Q: What part of the target does this nanobody cover?

A: The target is a response regulator receiver protein from Myxococcia. The nanobody lies along an acidic helix near its N-terminus and reaches a neighbouring hydrophobic patch. All structures and binding effects described here are computed predictions, not laboratory measurements.

Q: Here is the target: MKSHRVLIVEDDLEIRESLLEILEDQGYEAVGAENGLEALDRLRGPGPQPCLIFLDLMMPRMDGRAFRQEQLRTPELASIPVVVISAFRDLTPIAQEMKAVGLLEKPFQLQEFVSITRRHCPEVTASH

And here is the starting nanobody, numbered sequentially rather than by an antibody scheme: QVQLQESGGGLVQAGGSLRLSCAKSGRTRGLTRTGWFRQAPGKEREFVAAILLLYDDTNYADSVKGRFTILRDKGMNTAYLQMNSLEPEDTAVYYCAAKRRIPGTPSSIIFWGQGTQVTVSS

Predicted starting complex, target first:
């Protein structure tokens, strides 16, 4: 059974907190990580596995790529879908490399972010 | 830990304009929204406008759409409410509000200003 937990991997505090708030407004359990190491700690820690991971590639040091490689090597984590967030143009090669289920190019519409979440996660009732 | 200070209220004739300001200070990192509420005498506080700090998406109460505009100055850590075509029914105390998530919980903290009086005479 998929959980209602969504993981946001994003180093910018304002962006991360805003995306978490949007997910919570939609009724999801939202969890943040500011880098790939914290993301792995979240995934290996207690609680249900996320139904979806949003992974920002604009993080310093290419932590997003290292995180995805480790996730894919770990059988219990490999099946969790990842949507890539990027400001890069030409996102198709990046999506293929990351085996992503979706792409969000910054700046994106919040309705698009919510729509992708609903596609990959169980239905929830909005808390408002 | 977050202080909100409103300014710009006052007395104005119907059809006039005012601009309210809300200066934010203290531990303002991690705020997600800034907004304006108002409370007329004998009424409950009601929503007026909000701006989401991610990409500056705005939302307005139906009663003020087309007349009021919420704006912010990122560098000055200040939000504004431009109020045009004011009507006597806009008379109220206007409060600035800001929202922060509590990490690791589904809860939020809302910070409120002291309020500024707006009076619209006919």

What does T105H do in the binder's CDR3?

A: Predicted binding is essentially unchanged. Threonine only grazes the target's E24, and histidine does the same, so neither seems to add much to the interface. The substitution is not kept.

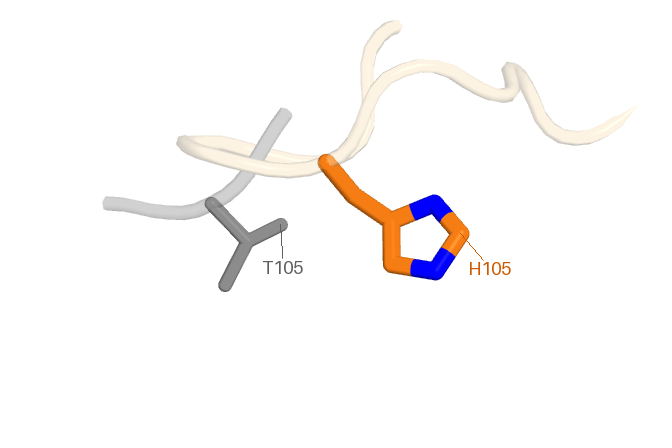
T105H, with the old side chain gray and the new one orange; target residues are blue in close-ups, but none is near enough to be drawn here. Dashes in these pictures mark polar contacts in a single prediction; the text goes by what most predictions agree on, which may be fewer bonds.

Q: What about R33Y in CDR1?

A: It greatly reduces predicted binding. R33 forms salt bridges with the target's E21 and D25. Tyrosine has no positive charge to offer these carboxylates, which probably explains the loss, though the design cannot be placed reliably enough to read its new contacts. R33 stays.

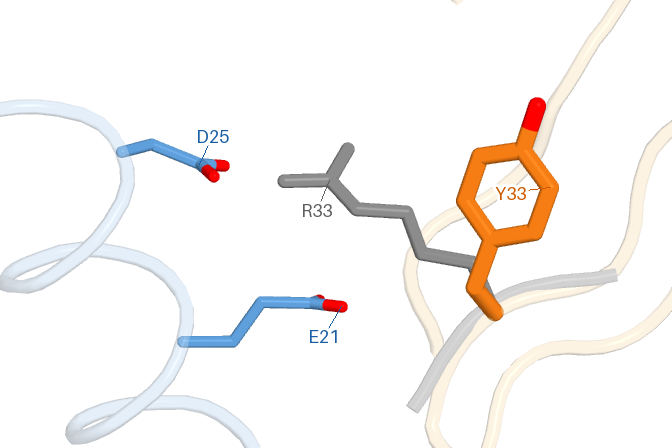
R33Y laid onto the earlier design's pose, with target residues E21 and D25.

Q: And S108R, in CDR3?

A: Predicted binding is improved. Serine makes no lasting contact with the target, whereas the long, positive arginine forms salt bridges with E21, E24 and D25 and a hydrogen bond to the backbone of E21. The binder's K99 gives up its own salt bridge with E21, but engaging the wider acidic cluster appears to outweigh that. This becomes the best design so far.

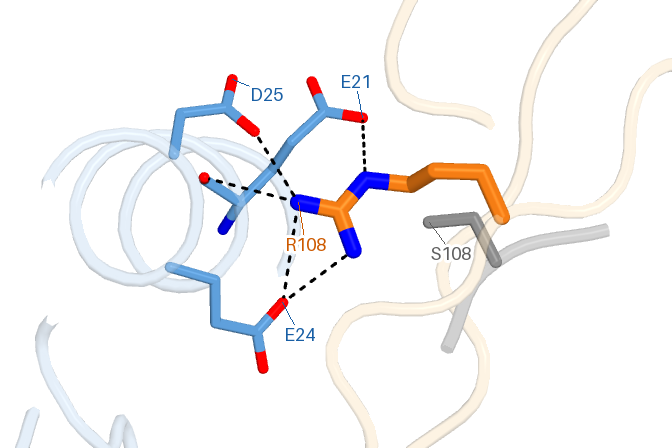
S108R with target residues E21, E24 and D25.

Q: With R108 in place, how does R33Y fare?

A: Predicted binding is again sharply reduced. Here R33 pairs with the target's E21, and the tyrosine design has no trustworthy position on the target. R108 also reaches E21, but apparently cannot stand in for R33, which is retained.

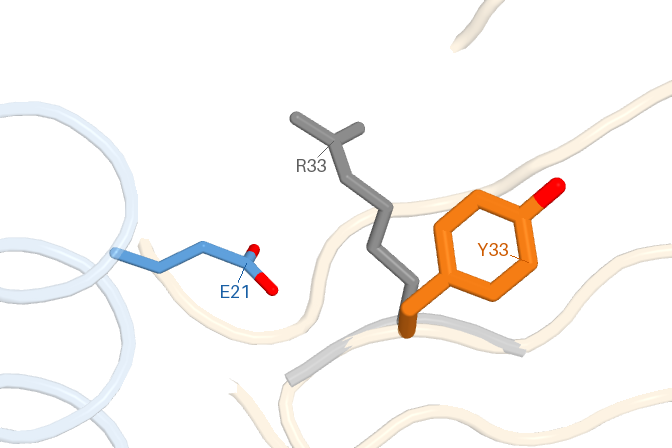
R33Y laid onto the earlier design's pose, with target residue E21.

Q: What happens with L54G in CDR2?

A: This substitution improves predicted binding. Leucine rests against the target's I15, S18, L19 and L110. Glycine gives up that packing and makes a backbone hydrogen bond to S18. Its neighbours shift too: the binder's L52 trades L110 for S18, while Y55 leaves the target's P107 and gains I15 and S18. Removing the side chain plausibly lets the loop settle closer to the helix. S108R+L54G is now the best design so far.

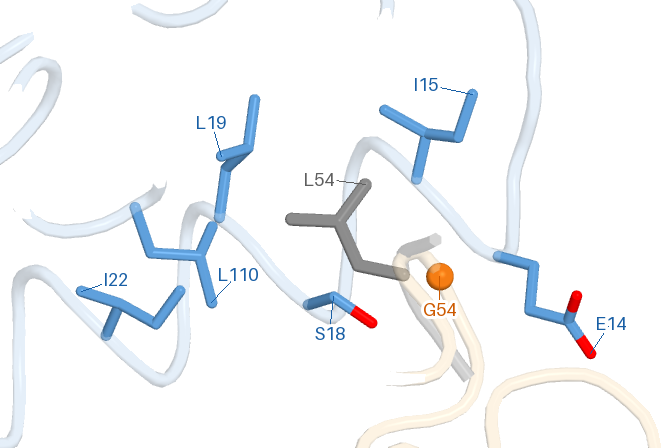
L54G with target residues E14, I15, S18, L19, I22 and L110.

Q: How does R108T compare with that?

A: Predicted binding is reduced. Threonine, short and neutral, finds no stable partner, so the salt bridges with the target's E21, E24 and D25 disappear. The binder's Y55 also loses its contact with S18. Arginine is kept.

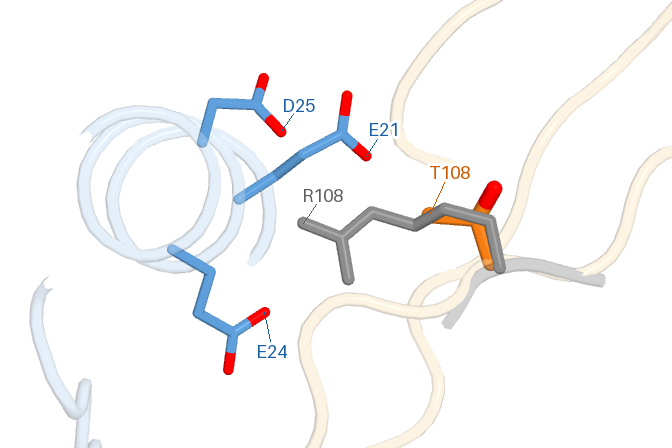
R108T with target residues E21, E24 and D25.

Q: What does L53W do in CDR2?

A: It reduces predicted binding. L53 sits against the target's E14, while tryptophan only brushes E14 and S18. The binder's framework residue R72 loses its salt bridge with E14, and Y55 comes away from S18. The large ring may fit poorly enough to disturb its surroundings. Leucine stays.

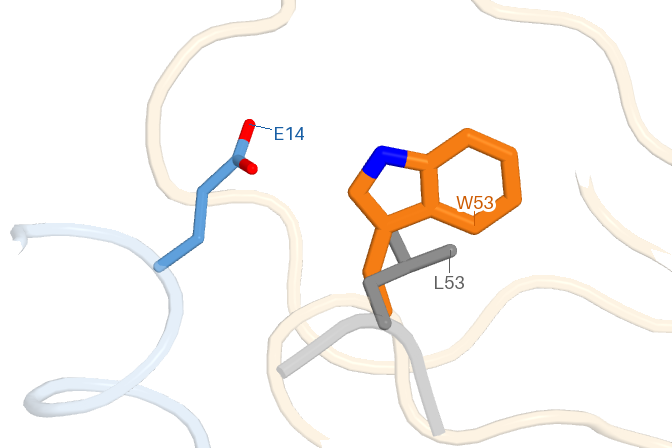
L53W with target residue E14.

Q: And R108Y?

A: Predicted binding is reduced relative to the best design so far. Tyrosine makes no consistent contact where arginine pairs with the target's E21, E24 and D25, suggesting that size alone is not enough. The binder's K99 gains packing against E21 without making up the difference, and the substitution is dropped.

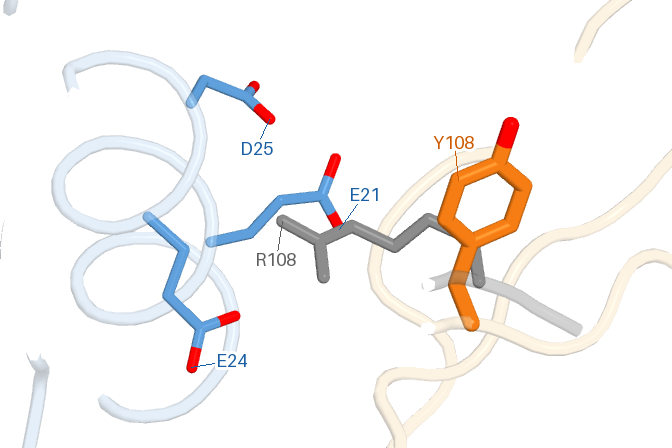
R108Y with target residues E21, E24 and D25.

Q: What about R101L, also in CDR3?

A: The result is a large reduction in predicted binding. R101 lies across the target's E17, L20 and E21 and forms salt bridges with E17 and E24. Leucine could offer nonpolar packing but no charge pairing, a likely cause of the loss. Its actual contacts are unknown because the modelled placement is uncertain. R101 remains.

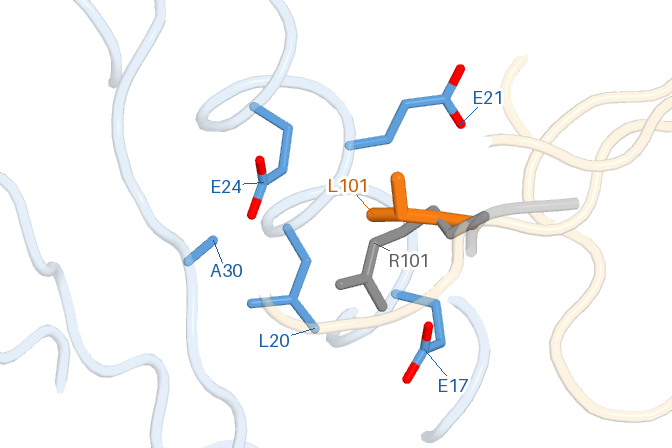
R101L laid onto the earlier design's pose, with target residues E17, L20, E21, E24 and A30.

Q: What comes of R108S, which restores the starting residue?

A: It reduces predicted binding. Serine again has no dependable contact, and the salt bridges with the target's E21, E24 and D25 are lost, although the binder's K99 now leans on E21. Arginine's advantage therefore holds with G54 present, and it is carried forward.

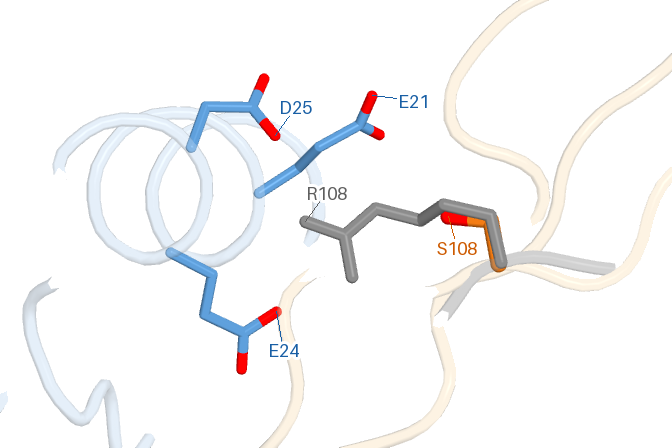
R108S with target residues E21, E24 and D25.

Q: How does Y55L fare in CDR2?

A: Predicted binding is improved. Tyrosine contacts the target's I15, S18, L19, F108 and L110, and leucine keeps only the hydrophobic group of L19, F108 and L110. The contacts alone do not explain the gain, though a smaller, wholly nonpolar side chain may fit that patch more comfortably. S108R+L54G+Y55L becomes the best design so far.

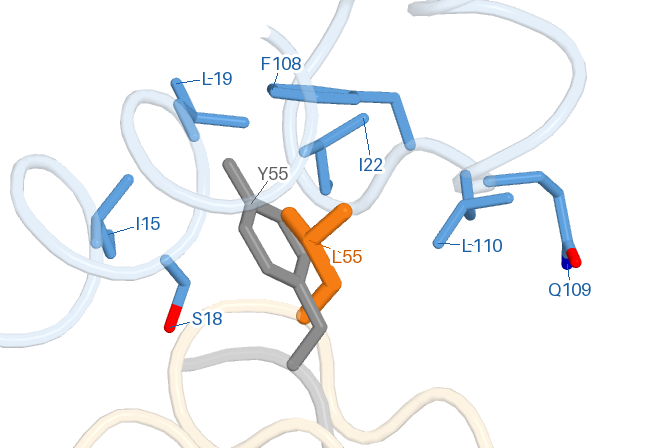
Y55L with target residues I15, S18, L19, I22, F108, Q109 and L110.

Q: What is the effect of T32G in CDR1?

A: Predicted binding is reduced. Threonine nestles against the target's E17, S18 and E21 and hydrogen bonds to E21, which glycine scarcely reaches. Elsewhere in the binder, R33 regains a salt bridge with D25, but R101 loses its packing on E17 and R108 its salt bridge with E21. T32 may thus help seat the surrounding arginines, and it is kept.

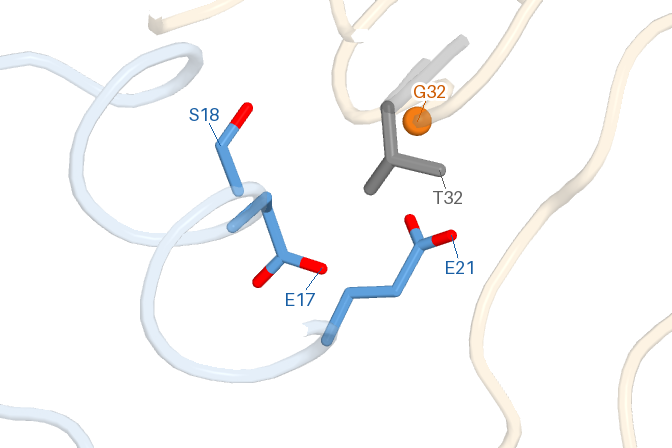
T32G with target residues E17, S18 and E21.

Q: And G54I?

A: This design has greatly reduced predicted binding. Isoleucine presses against the target's E14, I15 and S18 in place of the backbone hydrogen bond. The binder's L52, L53 and L55 lose their packing on S18, E14 and L19 respectively, as though the branched side chain props the loop away from the helix. New salt bridges from the binder's R29 to E14 and R33 to D25 do not compensate, so glycine stays.

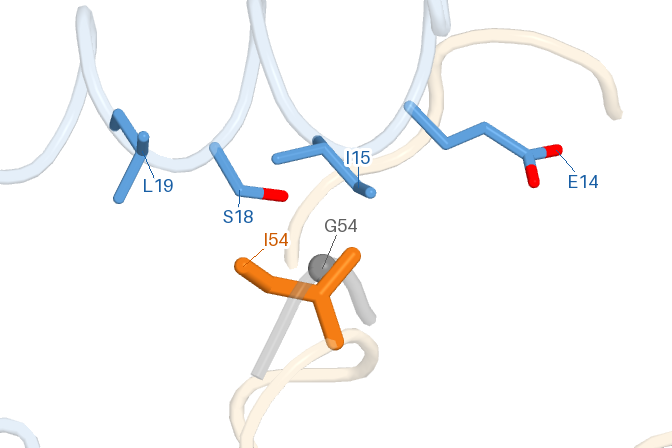
G54I with target residues E14, I15, S18 and L19.

Q: What does T105H do on the best design so far?

A: It leaves predicted binding about the same. Either side chain still only skims the target's E24, and threonine is retained.

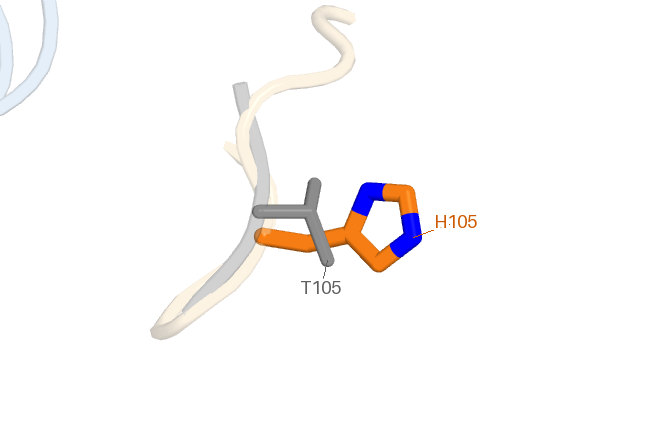
T105H, with no target residue close enough to be drawn.

Q: What about G54A?

A: Predicted binding is reduced, though less than with isoleucine. Alanine packs against the target's E14 and I15, but the backbone hydrogen bond to S18 is gone and the binder's L55 loses L19. Even a methyl group seems to hinder the loop's fit, either through bulk or by restricting the backbone. The substitution is not kept.

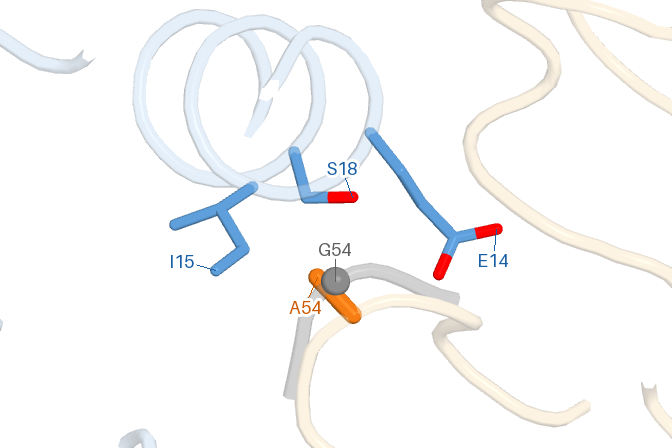
G54A with target residues E14, I15 and S18.

Q: Which design is best overall?

A: L54G+Y55L+S108R, whose predicted binding is greatly improved over the start and whose interface is modelled with confidence. Its sequence is: QVQLQESGGGLVQAGGSLRLSCAKSGRTRGLTRTGWFRQAPGKEREFVAAILLGLDDTNYADSVKGRFTILRDKGMNTAYLQMNSLEPEDTAVYYCAAKRRIPGTPSRIIFWGQGTQVTVSS

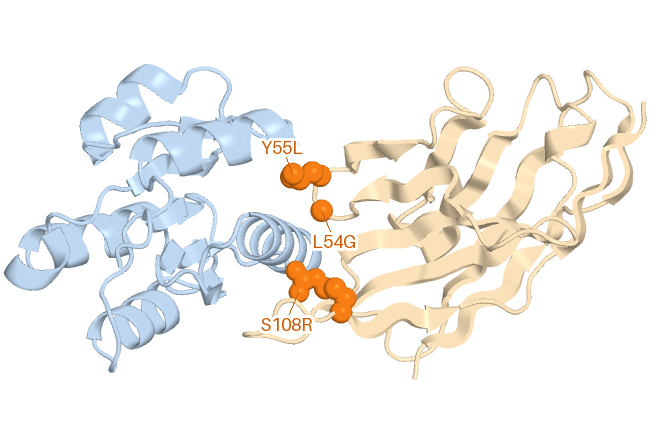
The whole final complex, with the target pale blue, the binder pale orange and the side chains that differ from the start as orange spheres.

Q: So what does this target want from a binder?

A: The predictions favor long, positive side chains facing the acidic helix: the binder's R33 at E21, R101 at E17 and E24, and R108 at E21, E24 and D25. Beside them, the small polar T32 supplies packing and a hydrogen bond. In CDR2 they favor glycine at 54, whose backbone meets the target's S18, flanked by leucine at 53 against E14 and leucine at 55 on L19, F108 and L110.

The binder's R29, L52 and D57 add packing, and its framework forms salt bridges from R72 to E14 and from K74 to D12 and E14, but no design tests these positions.

The predictions argue against neutral replacements for the arginines at 33, 101 and 108, removing the side chain at 32, adding one at 54, or using the larger aromatics tried at 53 and 55. At the peripheral position 105, threonine and histidine serve about equally well.